Mutating an antibody Fv against an HNH domain-containing protein

The target is an HNH domain-containing protein from bacteria: MSTEYSKEQKIASNKYSGIKSRVKKKPGYDLENFWKREEFIKWYIQTEKKCFYCNSTDIEIKSFYERTTSKRKITRGKNLEIDRKEDKEYSEDNCTFICYWCNNAKSDVFFSDEFKSIGLAIGSVIKSNC

The starting Fv, with its heavy chain (HC) and light chain (LC) each numbered sequentially: VH: QVQLQQSGADLVRPGASVKLSCTASGFRYPNLLLHWVKQRPEQGLEWIGRIDLNDGDTKYAPKFQDKATLTADTSSNTAYLQLSSLTSEDTAVYYCGRNLALDSWGQGTTLTVSS VL: DIVMTQSQKLMSTSVGDRVSITCKASQIVKDRLAWYQQKPGQSPKPLIYLINMRDTGVPDRFTGSGSGTDFTLTINNVQSDDLADYFCLQFRDDRITFGAGTKLELK

Structure prediction before any mutation:
């Protein structure tokens, strides 16, 4: 009983497995610098569910998603994504929640610090349509 | 490891205001949601409110909406709790804590309100 | 507000005993339940998060259990170092609320 995951723990555990599976497929990535499942679960639950760059909550993101007509709507945009702030390790320090629109706009082009102001502008639009 | 360092003990008179501080360190990419908690003997722990240092967004417990003001200085990763119109009821230890479930706590600041 | 009730304010025990501290929420709190230990003159120390996950460095004689509104912190083989106040808290929504605490002392 004490070893059985709760419902929210199972959701976090499944997300960890999905991320780890995708990372294993990348050439050259070293899984030794990848966080443990229990570390991820703690982080996932303890971290506020809003975009690091635009500050939109999961409710605001879902509301904005419903009004969009993008071709990408089929596969992405409804939920917060999890990604690294910089191209470094997967850790509490370097990972965050990010909305699809910020993640897509930042891509691999901007450093995290310089994307903050762009993210705020995206968030202004998202929040005005809720 | 994230560490939270709070300002030192303070002794103030009734009717005054005070500003307590909490500085966060031990991280490279800040993602800081900081809470303030009041503890009096026999009264237990009371949540005052929280501030997101990333955007300055605040939320307060209803009991503290007219008593407390939360601010932050993002350049120094410092959160502030300002308490106004102090009375003996405000004599307490005040803690800051990090994240949704307060998984890191400051050392506490003792505030004494005495005439 | 979600009210957290710890019906046992004080519990007397002996070294080696098993102690169960209960916490009841006025509403369903899902997984968002944690337990803290506080010794005199110290800040609270995390013990258990998400009902049953021990924080780093917490001995395995501390276990958490429960669901919905009824939660239990169990301390097996109580040690003198375990004498402290124990609080539950919920963090389901934007507000945190705390149990009033349970003090554990030696007989």
């Amino acid at each position: 009983m004490s070893t059985e995951y709760s419902k929210e723990q199972k959701i976090a555990s499944n997300k960890y497995s999905g991320i780890k599976s995708r990372v294993k497929k990348k050439p050259g990535y070293d899984l030794e610098n990848f966080w443990k499942r229990e570390e991820f679960i703690k982080w996932y639950i303890q971290t506020e569910k809003k975009c690091f760059y635009c500050n939109s909550t999961d409710i605001e993101i879902k509301s904005f998603y419903e009004r969009t007509t993008s071709k990408r709507k089929i596969t992405r945009g409804k939920n917060l994504e999890i990604d690294r702030k910089e191209d470094k390790e997967y850790s509490e320090d370097n990972c965050t929640f990010i909305c699809y629109w910020c993640n897509n706009a930042k891509s691999d082009v901007f450093f995290s610090d310089e994307f903050k102001s762009i993210g705020l502008a995206i968030g202004s639009v998202i929040k005005s349509n809720c | 490891q994230v560490q939270l360092q709070q300002s030192g003990a303070d002794l103030v008179r009734p009717g005054a205001s005070v500003k307590l501080s909490c500085t966060a360190s031990g991280f490279r990419y800040p993602n800081l949601l900081l809470h303030w908690v009041k503890q009096r003997p026999e009264q237990g722990l009371e949540w005052i409110g929280r501030i997101d240092l990333n955007d300055g967004d605040t939320k307060y417990a209803p009991k503290f909406q007219d008593k407390a003001t939360l601010t932050a200085d993002t350049s120094s990763n410092t959160a502030y709790l300002q308490l106004s119109s102090l009375t003996s009821e405000d004599t307490a230890v005040y803690y800051c804590g990090r994240n949704l479930a307060l998984d890191s706590w400051g050392q506490g600041t003792t505030l004494t309100v005495s005439s | 507000d979600i009210v957290m009730t710890q019906s046992q304010k004080l519990m007397s025990t002996s070294v080696g005993d098993r102690v169960s501290i209960t916490c009841k929420a006025s509403q369903i709190v899902k997984d968002r339940l944690a337990w803290y230990q506080q010794k005199p003159g110290q800040s609270p120390k995390p013990l258990i998060y998400l009902i049953n996950m021990r924080d780093t460095g917490v001995p395995d004689r501390f276990t958490g259990s429960g669901s919905g509104t009824d939660f239990t912190l169990t301390i097996n083989n109580v040690q003198s170092d375990d004498l402290a106040d124990y609080f539950c808290l919920q963090f389901r929504d934007d507000r945190i609320t705390f149990g009033a605490g349970t003090k554990l002392e030696l007989k």

All structures and binding outcomes here come from computation, and none has been measured.

HC Asn54, in CDR-H2, hydrogen bonds to the target's Asn55 and Lys116 and to the backbone of its Phe52. What does HC N54T do? Predicted affinity falls sharply, and the mutant has no reliable pose. Threonine is polar too, but its short, branched side chain probably cannot reproduce the bonds of an amide. The starting design remains the parent, the best design so far and the basis of the next mutant.

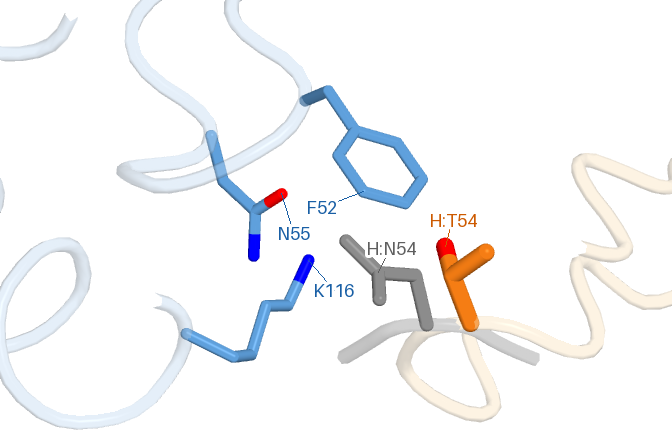
HC N54T, with the old side chain gray, the new one orange, and target Phe52, Asn55 and Lys116 blue. The close-ups each come from a single predicted structure, whose polar contacts are dashed; the text counts only contacts that most of the models share.

What if HC N54G removes that hydrogen-bonding side chain altogether? The modelled interaction gets much weaker than the parent's, with no dependable placement on the target. Glycine adds no bulk, so the missing amide is a likelier explanation for both results than crowding.

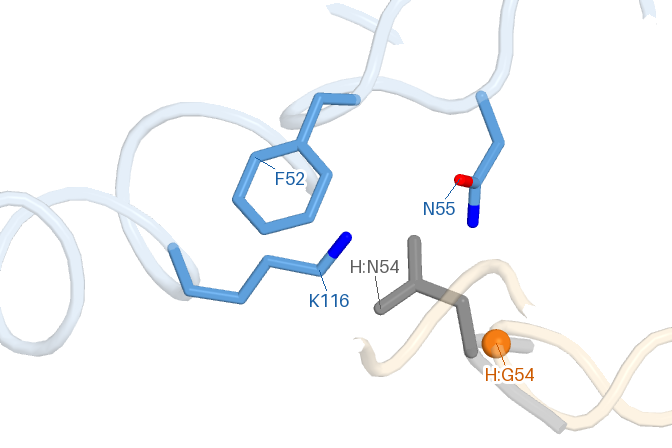
HC N54G beside target Phe52, Asn55 and Lys116.

HC Arg28 lies against target Asp93, bonds to it through the backbone and sits near the like charge of target Lys88. HC Asn99 grazes target Gln46 and Glu92, while LC Leu50 rests on target Gln9 and Ile45. How do HC R28L, HC N99S and LC L50F fare together? The mutant is far inferior by the score. Its contacts cannot be read with confidence. A phenyl ring may be too bulky for the leucine's place, but any of the three mutations could be responsible.

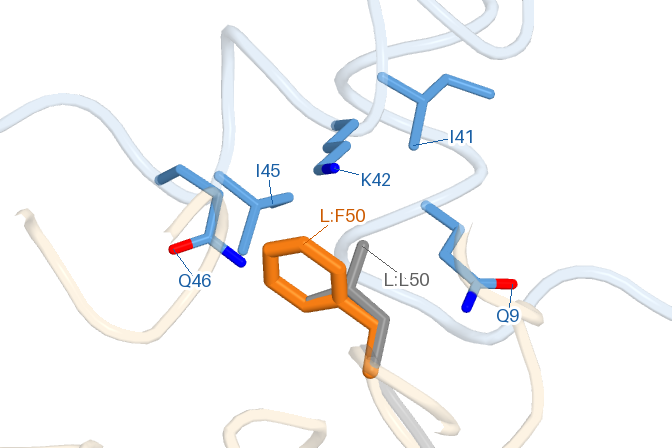
LC L50F overlaid on the parent's pose, with target Gln9, Ile41, Lys42, Ile45 and Gln46.

What follows from HC L102P, LC R32L and LC Y49F? In the parent, HC Leu102 brushes target Gln46, LC Arg32 forms a salt bridge with target Glu8 near target Lys49, and the framework residue LC Tyr49 leans on target Lys42. Predicted affinity decreases greatly, and no trustworthy complex emerges. Proline could distort CDR-H3, though its effect cannot be separated from the loss of a charge and a hydroxyl.

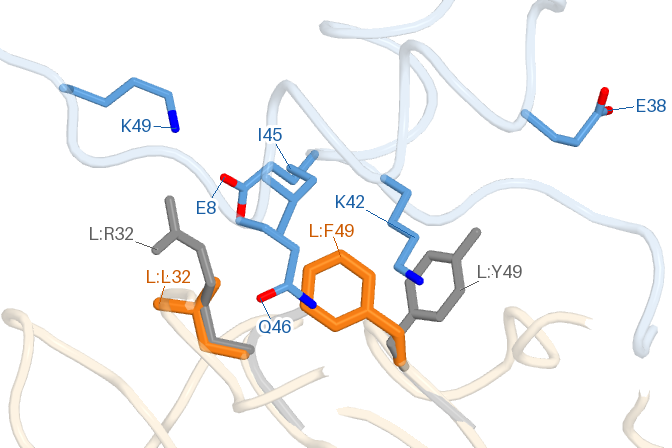
LC R32L and LC Y49F on the parent's pose, with target residues including Glu8, Lys42 and Lys49.

HC Leu100 shares a backbone hydrogen bond with target Gln46 and lies along target Gln46, Thr47 and Glu48. LC Asp31 hydrogen bonds to target Ser6, and HC Arg28 contacts target Asp93. Where do HC R28W, HC L100I and LC D31S leave the design? It ends up far inferior to the parent by the score, without a settled pose. Branching next to the backbone might disturb the fit of HC position 100, but that mutation is not tested alone.

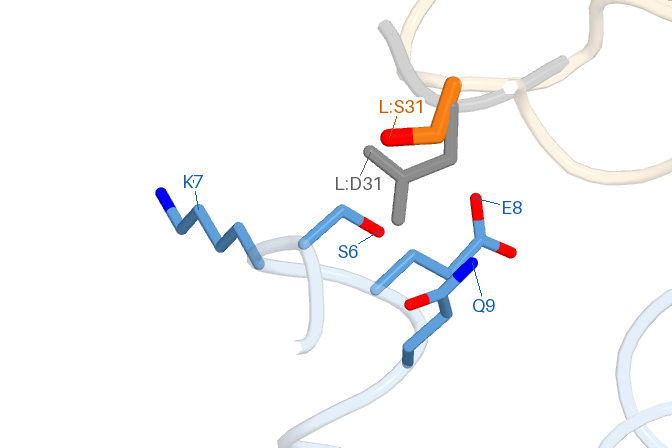
LC D31S on the parent's pose, near target Ser6, Lys7, Glu8 and Gln9.

LC Asp31 bonds to target Ser6 but also sits close to the negative target Glu8. What is the net effect of LC D31L? There is a steep fall in predicted affinity, and the binding mode becomes uncertain. Relief from repulsion apparently does not repay losing a hydrogen bond and putting a greasy group on a polar surface.

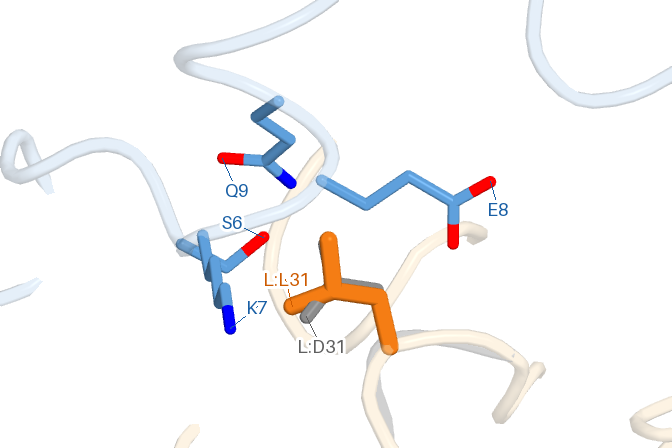
LC D31L on the parent's pose, alongside target Ser6, Lys7, Glu8 and Gln9.

In CDR-H3, HC Asn99 lightly touches target Gln46 and Glu92, and HC Asp103 lies against target Lys42. How does the interface respond to HC N99V with HC D103L? The modelled interaction gets far weaker and yields no credible pose. Two hydrophobic side chains probably suit these polar neighbours poorly, though their shares of the loss are unknown.

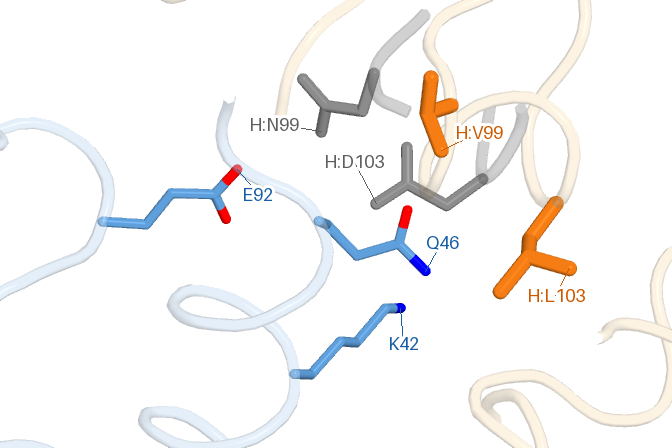
HC D103L and HC N99V on the parent's pose, with target Lys42, Gln46 and Glu92.

HC Arg98 makes a salt bridge with target Glu92. What happens with HC R98N? Predicted affinity decreases by a wide margin, and the Fv cannot be placed reliably. Asparagine is neutral and much shorter, which suggests that the charge and reach of arginine matter here.

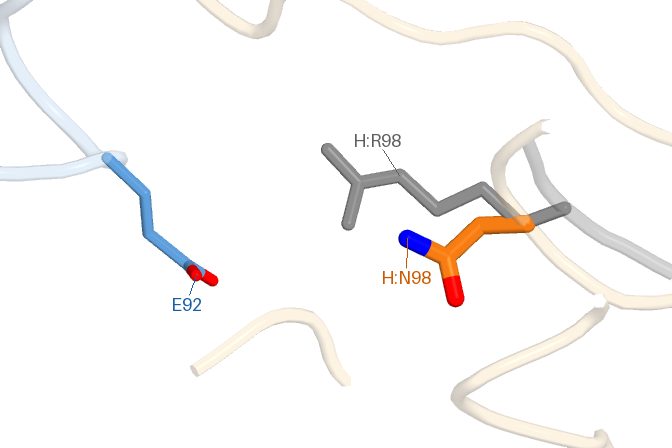
HC R98N with target Glu92.

Target Lys42 is held by LC Tyr49 and by a salt bridge from LC Asp55, while HC Pro30 only skims target Phe52 and Lys85. What comes of HC P30V, LC Y49R and LC D55N? By the score, this mutant is greatly inferior. Its geometry is unresolved, but removing a negative charge and adding a positive one beside a lysine is a plausible cause. Losing the proline may also contribute.

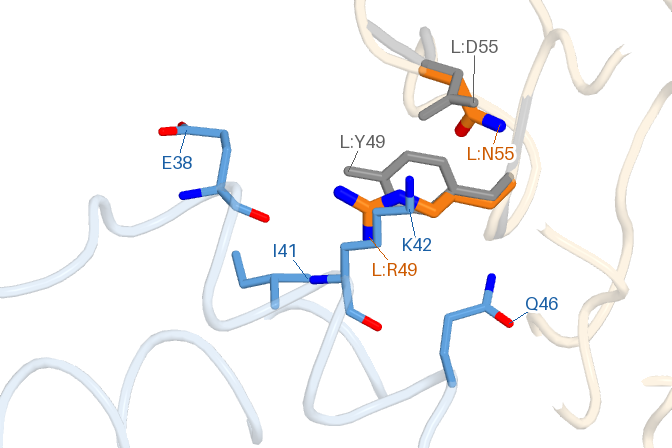
LC Y49R and LC D55N on the parent's pose, with target Glu38, Ile41, Lys42 and Gln46.

Leucine resembles asparagine in shape. How does HC N54L do in place of the amide that bonds to target Phe52, Asn55 and Lys116? Predicted affinity falls far below the parent's, leaving no convincing pose. With threonine, glycine and leucine all costly, the amide's hydrogen bonding looks more important than its size.

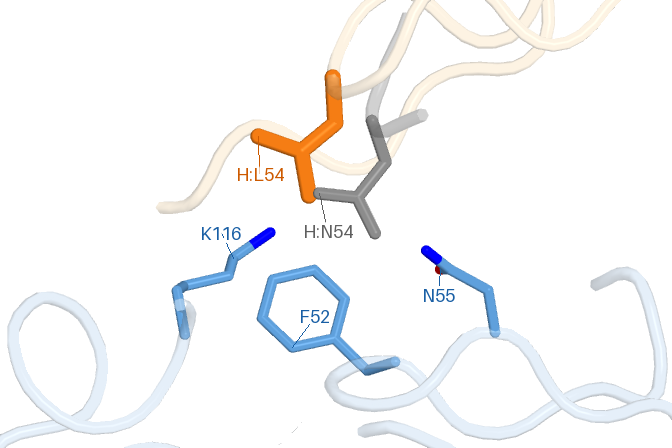
HC N54L on the parent's pose, beside target Phe52, Asn55 and Lys116.

HC Arg28 contacts target Asp93, LC Arg32 pairs with target Glu8, and LC Met53 nestles against target Gln9, Glu38 and Ile41. What do HC R28T, LC R32K and LC M53K do to this parent? The modelled interaction gets much weaker. No pose is firm enough to interpret, so the contacts do not explain the loss.

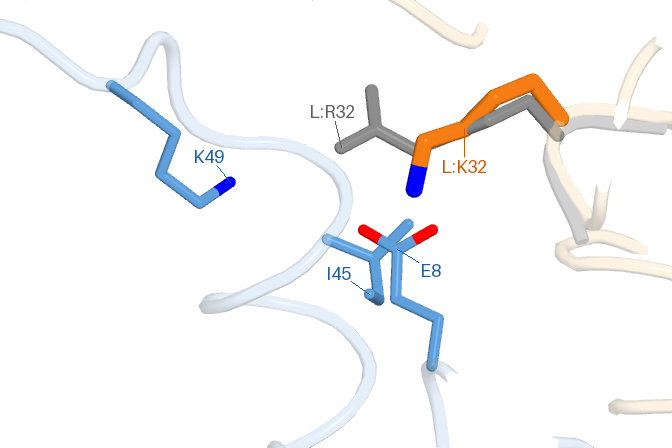
LC R32K on the parent's pose, with target Glu8, Ile45 and Lys49.

HC Tyr29 spreads over target Lys85, Glu86, Asp93 and Asn94 and hydrogen bonds to target Lys88. LC Asn52 grazes target Glu4 and Gln9, and LC Asp55 pairs with target Lys42. What is the result of HC Y29S, LC N52S and LC D55E? Predicted affinity rises, and this mutant becomes the parent. HC Ser29 bonds to the backbone of target Glu92, LC Glu55 keeps the salt bridge, and LC Ser52 just reaches target Thr3. HC Pro30 now settles on target Phe52, Asn94 and Thr96, although HC Asn31 leaves target Phe52 and backbone bonds from HC Arg28 and HC Ala101 disappear. The small serine may let CDR-H1 seat differently, but the gain belongs to the three mutations jointly.

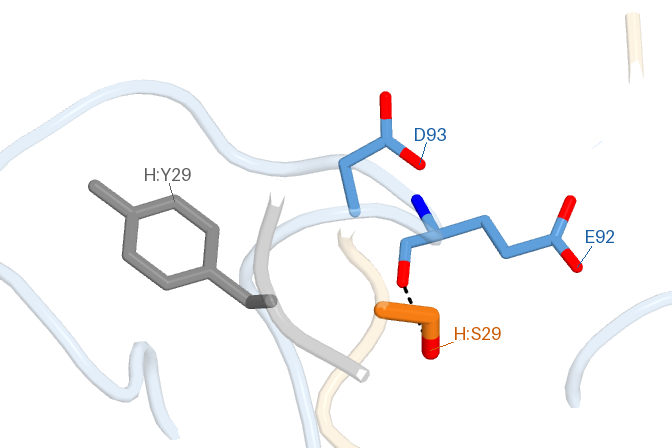
HC Y29S, with the earlier binder overlaid on the new pose, near target Glu92 and Asp93.

With HC Ser29 bonded to the backbone of target Glu92, what does HC S29E bring? Predicted affinity decreases steeply from that of the new parent. The glutamate only brushes target Phe52, Lys85 and Ser112. HC Pro30 comes off target Asn94 and Thr96, and HC Asn31 trades target Thr47 for target Phe52. A longer, charged side chain probably cannot replace the serine's bond and unseats the loop.

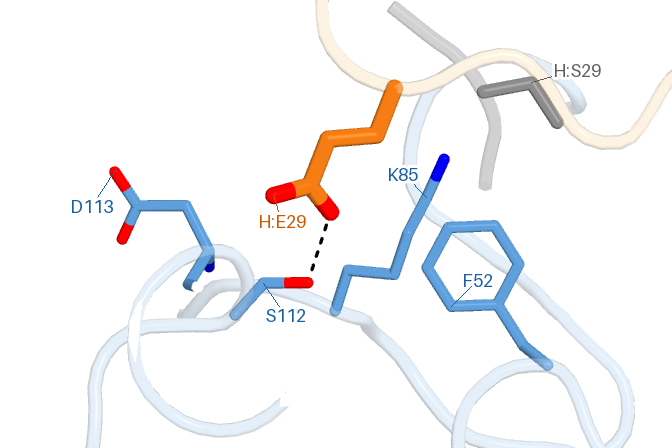
HC S29E, with the parent overlaid on the new pose, near target Phe52, Lys85, Ser112 and Asp113.

LC Tyr49 still rests on target Lys42. How does LC Y49K compare with the parent? It is far inferior by the score and lacks a reliable pose. Lost ring packing and repulsion between lysines are likely causes. The earlier mutants carrying arginine or phenylalanine here also fit a preference for tyrosine, though both include other mutations.

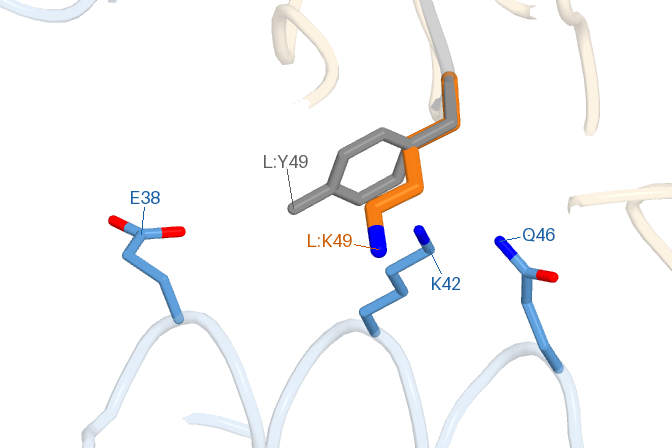
LC Y49K on the parent's pose, with target Glu38, Lys42 and Gln46.

In the current parent, HC Arg28 forms a salt bridge with target Glu89 and lies against target Asp93. What does HC R28T do alone? The modelled interaction gets stronger, and the mutation is carried forward. Threonine hardly touches target Asp93, while HC Asp103 exchanges a salt bridge with target Lys42 for a hydrogen bond to target Gln46. These contacts do not readily explain the gain.

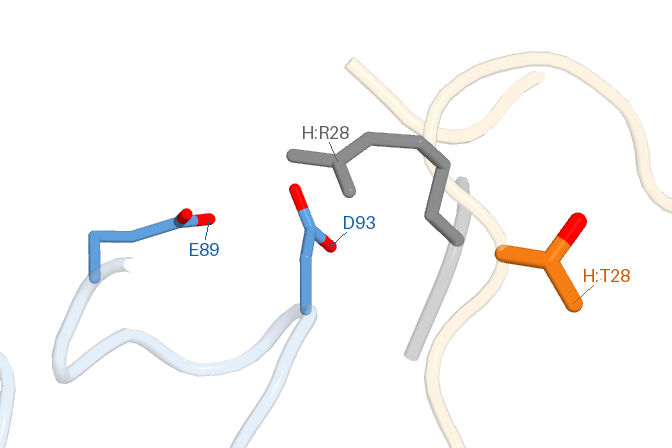
HC R28T with target Glu89 and Asp93.

HC Arg50 pairs with target Glu48, HC Asp52 pairs with target Lys50, and both HC Asp52 and HC Asp57 sit near that glutamate's like charge. What is the balance for HC R50Y, HC D52N and HC D57P? Predicted affinity falls, so the parent stays. HC Asn52 hydrogen bonds to target Glu48, but HC Tyr50 and HC Pro57 make only glancing contact. HC Pro30 and HC Asn31 lose some contacts too, while HC Asp103 regains its salt bridge and LC Met53 meets target Tyr5. Giving up the CDR-H2 salt bridges probably costs more than the reduced repulsion returns.

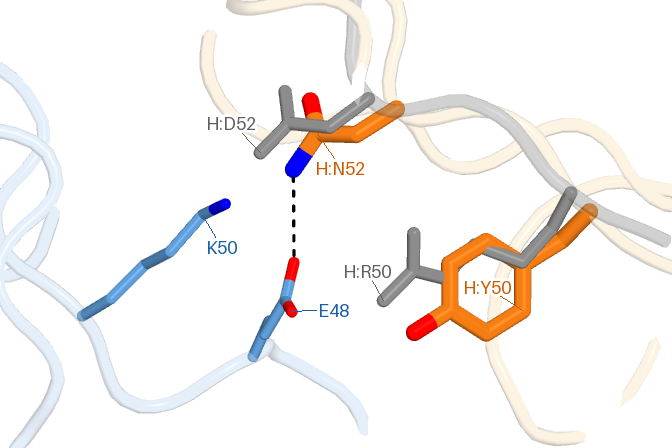
HC D52N and HC R50Y with target Glu48 and Lys50.

LC Arg32 bridges to target Glu8 close to the positive target Lys49, and LC Met53 now scarcely reaches target Glu38. What happens with LC R32K and LC M53K? Predicted affinity increases, and both mutations are kept. LC Lys53 forms a salt bridge with target Glu38, LC Lys32 lies on target Ile45, and HC Leu33 gains contact with target Glu48. The new charge pair and less repulsion from target Lys49 may both help. Together with HC R28T, these same mutations are very costly in the starting design, so their value appears to depend on the background containing HC Ser29, LC Ser52 and LC Glu55.

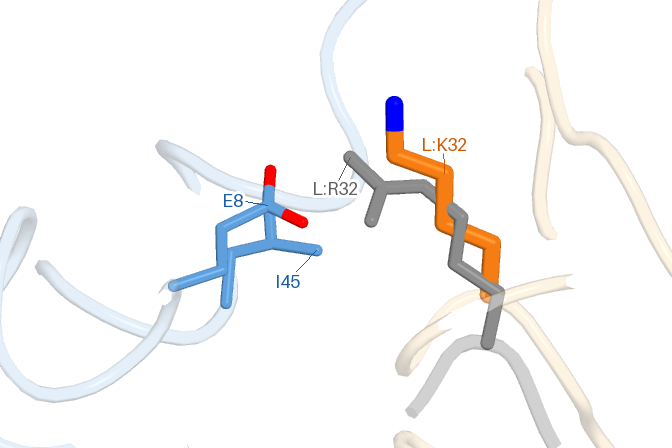
LC R32K with target Glu8 and Ile45.

This last mutant is the best overall, far superior to the start by the score. It carries HC R28T and Y29S with LC R32K, N52S, M53K and D55E.

Its sequence is: VH: QVQLQQSGADLVRPGASVKLSCTASGFTSPNLLLHWVKQRPEQGLEWIGRIDLNDGDTKYAPKFQDKATLTADTSSNTAYLQLSSLTSEDTAVYYCGRNLALDSWGQGTTLTVSS VL: DIVMTQSQKLMSTSVGDRVSITCKASQIVKDKLAWYQQKPGQSPKPLIYLISKRETGVPDRFTGSGSGTDFTLTINNVQSDDLADYFCLQFRDDRITFGAGTKLELK

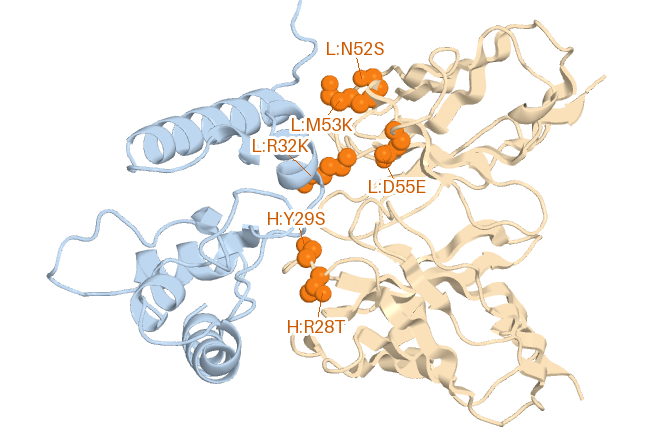
The final complex, with the target pale blue, the binder pale orange and the side chains changed from the start as orange spheres.

Against this target, the predictions favor complementary charges: HC Arg98 for target Glu92, HC Arg50 and HC Lys59 for target Glu48, HC Asp52 for target Lys50, and HC Asp55 for target Lys116. Along the target helix bearing Glu38, Lys42 and Ile45, they favor LC Lys53 at the glutamate, LC Tyr49 and an acidic LC position 55 at the lysine, and LC Leu50 and LC Lys32 against the isoleucine.

In CDR-H1 they favor compact residues, HC Thr28 and HC Ser29, with HC Pro30 and HC Asn31 seated around target Asn94, Cys95 and Thr96. They also favor keeping HC Asn54 and LC Asp31, although both are tested only in the starting design, and HC Asn54 ends up simply resting on target Phe52. The changes they disfavor are hydrophobic replacements at those polar sites, a positive charge at LC position 49, glutamate at HC position 29, and removal of the salt bridges to target Glu92 or, less certainly, target Glu48 and Lys50.